Biochemist: The target is a DUF2000 domain-containing protein from Actinomycetes: MKRDLTSSKCVIVVNGELPTGLILNAASVASLTLGQQVPELIGTDVKDADGDVHLGITFIPVPILKSTAEDIARIRREAAADPEAVVVGFSDLAQSCRTYDEYGERMATTSAEELTYASVGIFGTKKMVNRLTGSLPLMR

The starting binder is a nanobody: QLQLVESGGGLVQAGGSMRLSCAASGTILDYPTGWHRQAPGKQRELVAKILLKYIDYDDSVKGRFTISRDNTKNTVYLQMNSLKVEDTAVYYCAAGGYYFGEWDYWGQGTQVTVSS

Here is the predicted structure of the unmutated complex.
Amino acid sequence: MKRDLTSSKCVIVVNGELPTGLILNAASVASLTLGQQVPELIGTDVKDADGDVHLGITFIPVPILKSTAEDIARIRREAAADPEAVVVGFSDLAQSCRTYDEYGERMATTSAEELTYASVGIFGTKKMVNRLTGSLPLMR
Amino acid sequence: QLQLVESGGGLVQAGGSMRLSCAASGTILDYPTGWHRQAPGKQRELVAKILLKYIDYDDSVKGRFTISRDNTKNTVYLQMNSLKVEDTAVYYCAAGGYYFGEWDYWGQGTQVTVSS
Repeated sequence: MKRDLTSSKCVIVVNGELPTGLILNAASVASLTLGQQVPELIGTDVKDADGDVHLGITFIPVPILKSTAEDIARIRREAAADPEAVVVGFSDLAQSCRTYDEYGERMATTSAEELTYASVGIFGTKKMVNRLTGSLPLMR
Repeated sequence: QLQLVESGGGLVQAGGSMRLSCAASGTILDYPTGWHRQAPGKQRELVAKILLKYIDYDDSVKGRFTISRDNTKNTVYLQMNSLKVEDTAVYYCAAGGYYFGEWDYWGQGTQVTVSS
């Protein structure tokens, strides 16, 4: 499916209260899943002045915004209600697990109310993304 | 490099208690941290692990052992109560990556011997 980048926005919202390493991990994992789900985000390879090839990067900005776990849960839920949005929630529960099987088992016994998200990645219309995240500061 | 040093092991009678400490050379706040043990002739096994609010125990130690962390001292503890002879092992502190994977950093181990 072809996404329309000219009217779209992509953001990662992180829990600013987490330790720095966990914030960086959470932004990275959410971005990887977004890139797979919205392959149109990734541009072509480019050459530098020496002719060396560099792999493509995103066509549009991907700002990293700071919020709280409570707000991230709300933002994820509201973004997921938009049928055109691509939403990736990444929980700090996942960060505590050593294998994907452990993660799957722990998730199966964890209610939605118990999940705390370390990050949420959102790709969607500029209108929706700005409505949900426009007041959030950059992660500094 | 994160360095881990265990202390607190020794000889204890069955039914007794012991606390192990694992001092880290830097912040361990964002490292998954765990205690492992290796009994004679057995494979090393995870006993307990901690990251953020998440704590997990092997079934054989639930209710008897408690893992905790003091972030101001960069130290992880294992409080072992109601010790049994089968708890006899070398206990290792370990820390690893944030998201699936191996335990990358290990201490040298401390011997715990539980006598009947």

Where do they meet?

Structural biologist: The nanobody's three CDR loops cover a largely helical site, around target Leu18 to Asn25 and Phe90 to Arg106, including a loop that carries Arg98. Numbering is sequential along each chain, not an antibody scheme. All the structures and binding effects here are computed rather than measured.

Biochemist: What does swapping binder Pro32 to Val do?

Structural biologist: This CDR1 proline only grazes target Gln95 and Arg98. The variant outperforms the start in silico and becomes the parent, the design that further swaps build on. Valine also touches lightly, but binder Tyr98 and Tyr99 gain hydrogen bonds to the target backbone, so the benefit may come from how CDR3 settles.

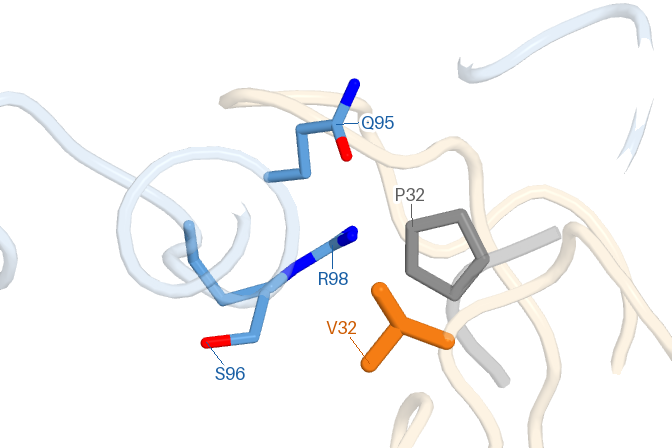
Pro32 to Val near target Gln95, Ser96 and Arg98, with the old side chain gray, the new one orange and target residues blue. Only one of the repeated predictions is pictured each time, with dashes for its possible hydrogen bonds; the text counts only contacts that most of the models share.

Biochemist: And Lys49 to Asp, in CDR2?

Structural biologist: The lysine forms a salt bridge with target Glu102, hydrogen-bonds to the Ser96 backbone and rests against Arg98. The swap is predicted to be deleterious. Aspartate merely brushes Arg98, and is probably too short for the old contacts and repelled by target Glu102.

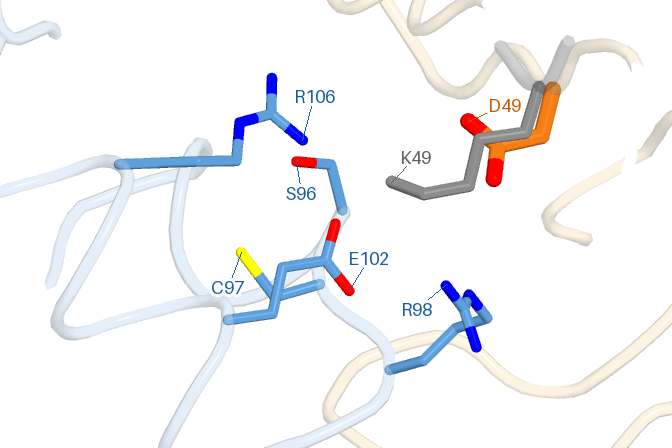
Lys49 to Asp, with target Ser96, Arg98 and Glu102.

Biochemist: What about Tyr99 to Phe, in CDR3?

Structural biologist: The tyrosine lies against target Asn25, Val29, Phe90, Ala94 and Gln95. The change is predicted to be neutral, so the parent stays. Phenylalanine retains Val29, Phe90 and Ala94, suggesting the hydroxyl adds little.

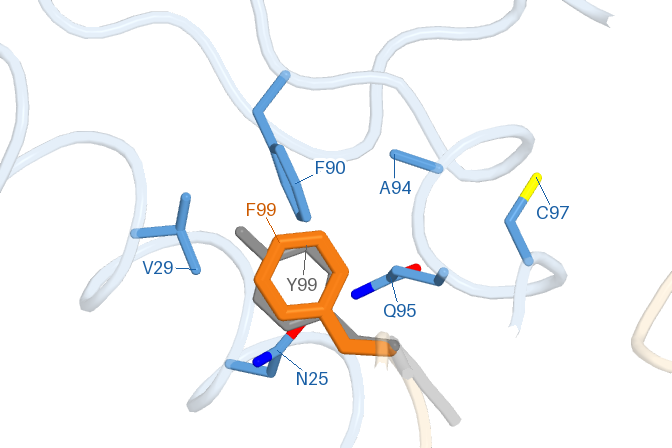
Tyr99 to Phe, with target Asn25, Val29 and Phe90.

Biochemist: Val32 to Ile together with Gly96 to Gln?

Structural biologist: Both old residues skim target Arg98, and the valine also Gln95 and Ser96. This variant is predicted to bind more weakly. Isoleucine meets Ser96 and glutamine hydrogen-bonds to Arg98, but binder Tyr98 and Tyr99 lose contacts. The added bulk may displace CDR3.

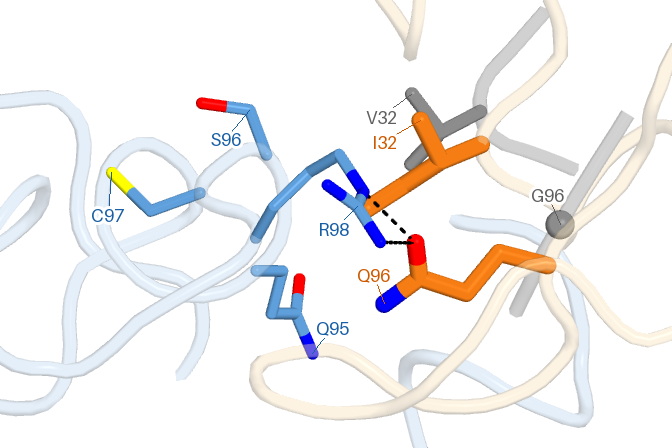
Val32 to Ile and Gly96 to Gln, with target Ser96 and Arg98.

Biochemist: Leu29 to Asp with Tyr99 to Gly?

Structural biologist: The leucine touches target Pro19, while the tyrosine covers the Phe90 patch and bonds backbone to backbone with Gln95. The pair is predicted to stabilize the complex, and both swaps carry forward. Aspartate still touches Pro19, and glycine keeps the Gln95 bond while adding one to Arg98. The ring seems dispensable, though neither swap can be credited alone.

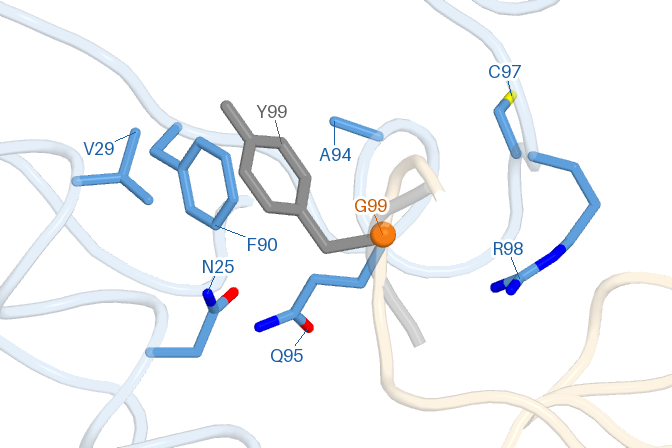
Tyr99 to Gly, with target Phe90, Gln95 and Arg98.

Biochemist: How do Val32 to Tyr and Lys53 to Arg fare?

Structural biologist: In this parent the valine sits against target Ser96 and Arg98, and the lysine just reaches Glu114 and Thr116. The variant underperforms badly in silico. Yet tyrosine hydrogen-bonds to the Ser96 backbone, and arginine engages Asp92 and Thr116. Binder Tyr54 loses its Thr116 bond, but the contacts hardly explain so large a drop.

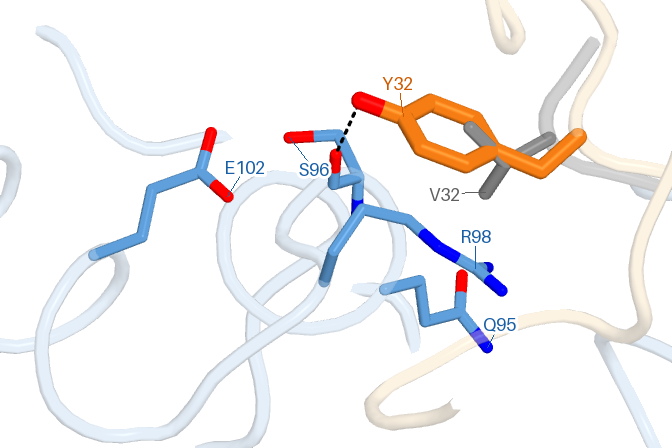
Val32 to Tyr, with target Ser96 and Arg98.

Biochemist: Gly97 to Tyr plus Phe100 to Thr?

Structural biologist: The glycine's backbone bonds to target Arg98, and the phenylalanine spans target Cys97 through Tyr100, plus Tyr103. Weaker binding is predicted. The backbone bond survives, but threonine trades all that packing for a hydrogen bond to Arg98, a plausible cost, although the swaps aren't separated.

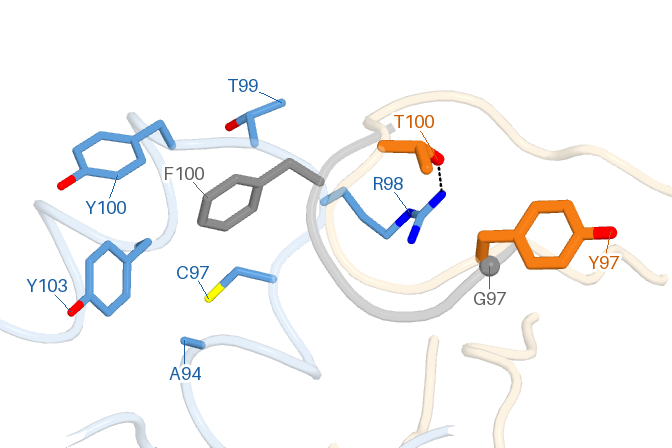
Gly97 to Tyr and Phe100 to Thr, with target Arg98, Tyr100 and Tyr103.

Biochemist: Asp29 to Gly and Leu51 to Trp?

Structural biologist: The aspartate contacts target Pro19, and the leucine lies over Gln95 and Ser96. The combination is predicted to be strongly deleterious. No reliable bound arrangement emerges, so crowding by tryptophan is only a guess.

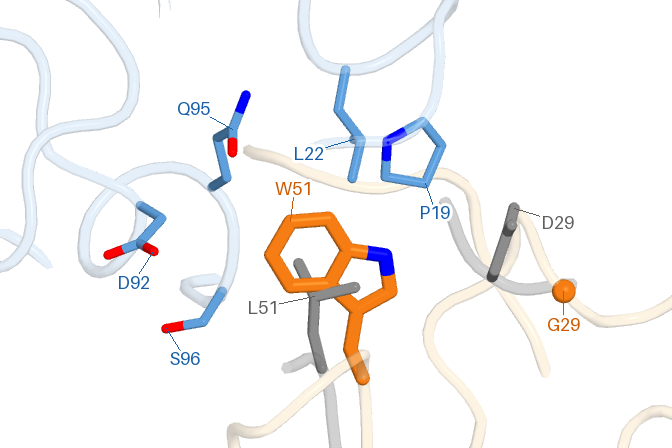
Asp29 to Gly and Leu51 to Trp, with target Pro19, Gln95 and Ser96.

Biochemist: What about Phe100 to Leu alone?

Structural biologist: That ring runs along the target's Arg98 loop and out to its Tyr103. Leucine underperforms the parent in silico. It keeps the loop contacts but misses Tyr103, suggesting that this spot needs the ring's reach as well as its hydrophobicity.

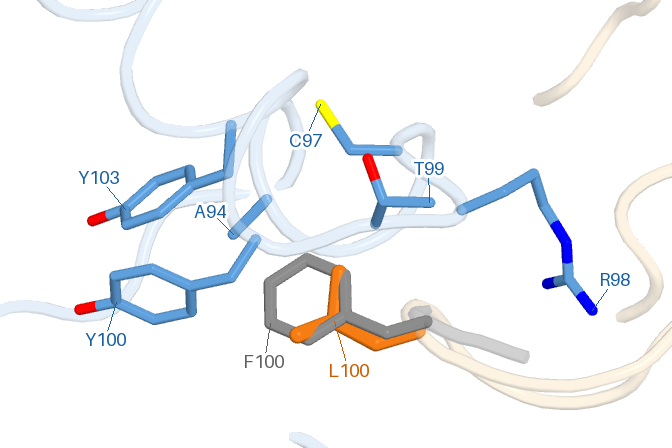
Phe100 to Leu, with target Arg98, Tyr100 and Tyr103.

Biochemist: Lys53 to Arg with Gly99 to Tyr?

Structural biologist: The lysine grazes target Glu114 and Thr116, and the glycine's backbone bonds to Gln95 and Arg98. Predicted binding is about unchanged, so neither swap is kept. Arginine hydrogen-bonds to Glu114 and Thr116 and tyrosine regains the Phe90 patch, but binder Val32 loses its packing, perhaps offsetting them. Arg53 being tolerated here casts suspicion on Tyr32 in the earlier pair.

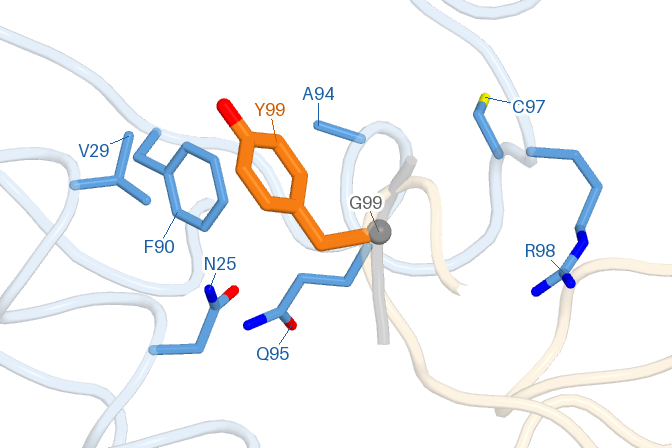
Gly99 to Tyr, with target Phe90, Ala94 and Gln95.

Biochemist: Ile55 to Thr and Trp103 to Tyr?

Structural biologist: The isoleucine has no consistent target contact, and the tryptophan leans on target Arg98. These swaps are predicted to be neutral, and the parent stands. Threonine's backbone bonds to Arg106, and tyrosine still meets Arg98, so either aromatic ring apparently serves.

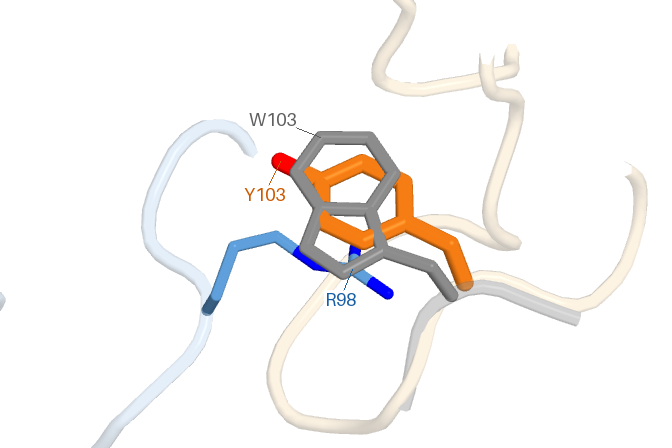
Trp103 to Tyr, with target Arg98.

Biochemist: Lys49 to Tyr and Gly101 to Tyr?

Structural biologist: The lysine engages target Ser96, Arg98 and Glu102, while the glycine's backbone bonds to Arg98. Together the swaps are predicted to destabilize the complex. Binder Tyr49 hydrogen-bonds to target Glu102 and Arg106, and binder Tyr101 lies against Cys97 and Arg98. Those gains may not repay the lost salt bridge and binder Val32 packing.

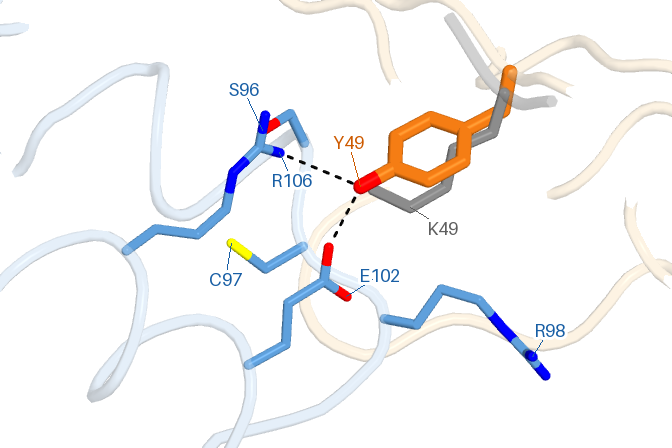
Lys49 to Tyr, with target Ser96, Glu102 and Arg106.

Biochemist: What happens with Asp56 to Arg and Tyr98 to Ile?

Structural biologist: The aspartate pairs with target Arg106 but sits near target Glu102, and the tyrosine covers Gly21, Leu22 and Asn25. The variant roughly matches the parent in silico and isn't kept. Isoleucine covers the same residues. Arginine gives up the salt bridge and faces Arg106, but removes the repulsion with Glu102, so the charge effects may partly cancel.

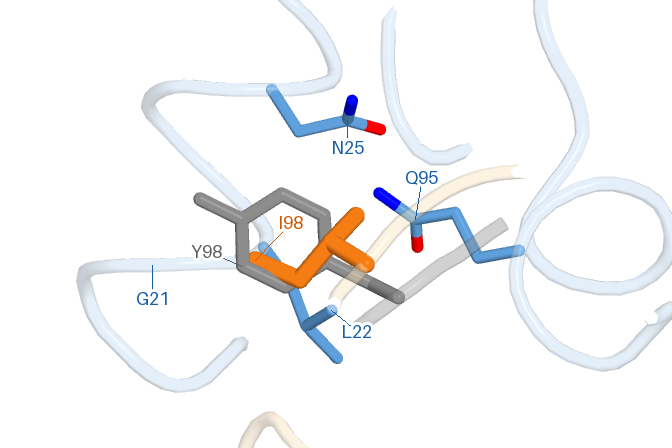
Tyr98 to Ile, with target Gly21, Leu22 and Asn25.

Biochemist: Asp56 to Glu with Gly96 to Glu?

Structural biologist: The aspartate has that bridge to target Arg106, and the glycine scarcely meets Arg98. Much weaker binding is predicted. The bridge persists, but binder Glu96 forms none with Arg98, and binder Val32 loses its Arg98 contact. Both variants that enlarge position 96 suffer, hinting at limited room, though neither isolates it.

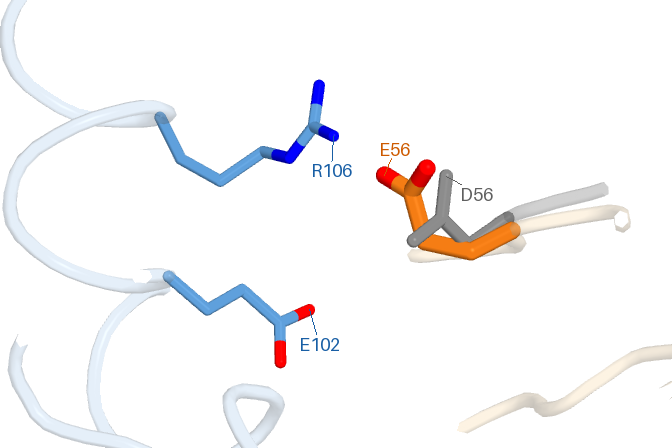
Asp56 to Glu, with target Glu102 and Arg106.

Biochemist: Tyr98 to Pro and Gly99 to Ala?

Structural biologist: The tyrosine rests on target Gly21, Leu22 and Asn25, and the glycine bonds to Gln95 and Arg98. This variant is predicted to bind more tightly and becomes the parent. Proline fits against Leu22, Asn25 and Gln95, and alanine keeps the Gln95 bond. Binder Phe100 gains a backbone bond to target Cys97, though some bonds to Arg98 go. Both new residues restrict the backbone, which may hold CDR3 in its binding shape.

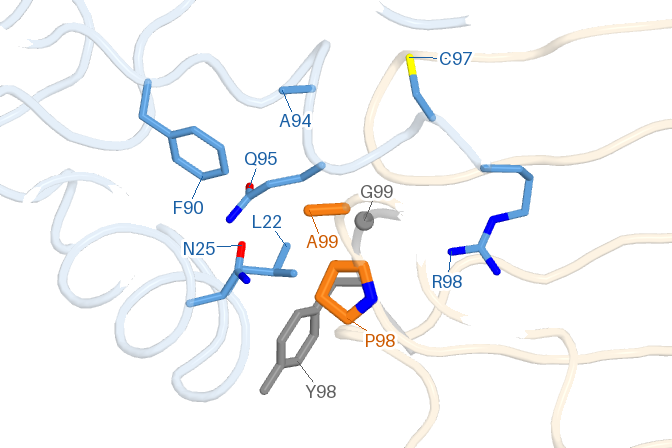
Tyr98 to Pro and Gly99 to Ala, with target Leu22, Asn25 and Gln95.

Biochemist: Lys49 to Arg plus Ala99 to Trp?

Structural biologist: The lysine links target Glu102 and the Ser96 backbone, and the alanine bonds to Gln95. The pair is predicted to destabilize the complex severely. Tryptophan reaches target Phe90, Ala94, Tyr100 and Tyr103. Arginine keeps the salt bridge, but loses the Ser96 bond and brings its charge near Arg98, while binder Val32 loses its packing. Repulsion, crowding or both could be responsible.

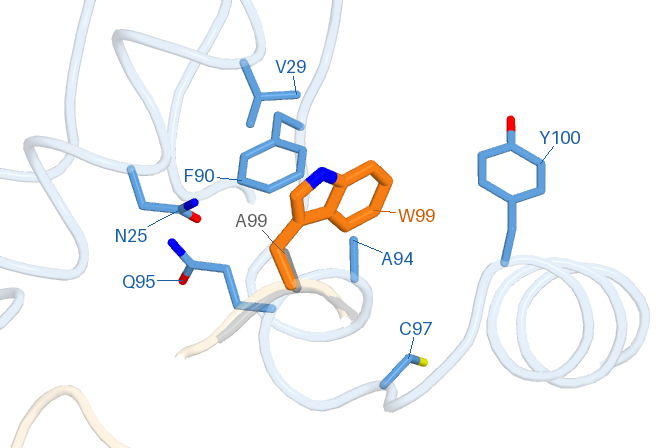
Ala99 to Trp, with target Phe90, Ala94 and Tyr100.

Biochemist: And Val32 to Lys?

Structural biologist: The valine nestles against target Ser96 and Arg98. Lysine underperforms by a wide margin in silico. It retains only Ser96, and binder Lys49 and Gly97 also lose their Arg98 contacts. A positive charge here probably pushes that arginine away.

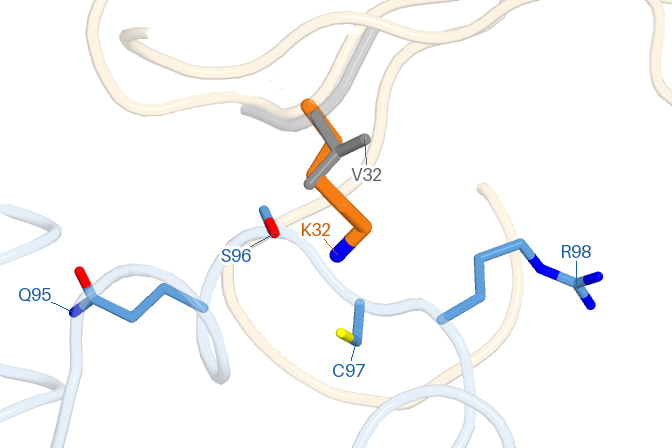
Val32 to Lys, with target Ser96 and Arg98.

Biochemist: Leu52 to Phe?

Structural biologist: This CDR2 leucine sits among target Leu18, Leu22 and Asp92. The swap is predicted to be highly deleterious. Phenylalanine touches the same residues, but binder Lys53 and Tyr54 lose hydrogen bonds to target Thr116 and Leu93, respectively. The larger ring may lever CDR2 out of place.

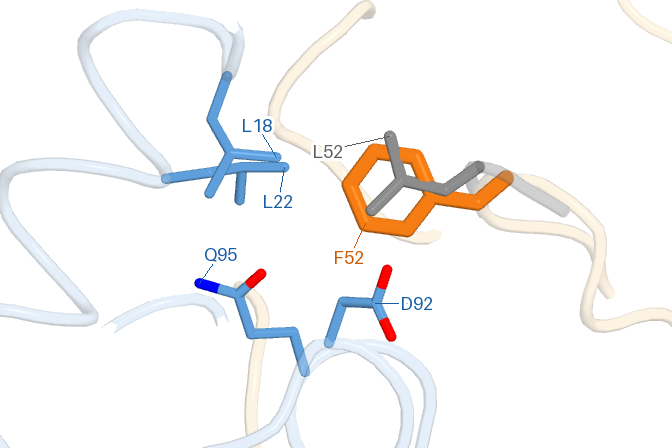
Leu52 to Phe, with target Leu18, Leu22 and Asp92.

Biochemist: Which design ranks highest overall?

Structural biologist: The one carrying Leu29 to Asp, Pro32 to Val, Tyr98 to Pro and Tyr99 to Ala, which far outperforms the start in silico: QLQLVESGGGLVQAGGSMRLSCAASGTIDDYVTGWHRQAPGKQRELVAKILLKYIDYDDSVKGRFTISRDNTKNTVYLQMNSLKVEDTAVYYCAAGGPAFGEWDYWGQGTQVTVSS

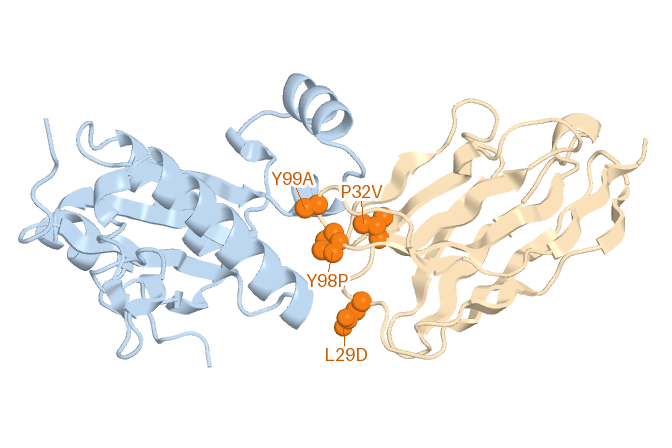
The final complex, with the target pale blue, the binder pale orange and side chains that differ from the start as orange spheres.

Biochemist: So what does this target want from a binder?

Structural biologist: The predictions favor surrounding target Ser96 and Arg98 with a compact valine at binder position 32, a lysine at 49 that also reaches target Glu102, and an aromatic ring at 103. Binder Phe100 supplies the reach to target Tyr103. In CDR2, they favor keeping Leu51, Leu52 and Tyr54 against the target helix from Asp92 to Ser96. In CDR3, Pro98 and Ala99 do well together, with backbone hydrogen bonds apparently mattering more than bulk.

They disfavor lysine at binder position 32, aspartate at 49, phenylalanine at 52 and a smaller side chain at 100. Enlarging positions 32, 51 or 96 also looks risky, though that evidence comes from paired swaps. Extra contacts often bring no predicted gain when neighboring residues lose theirs.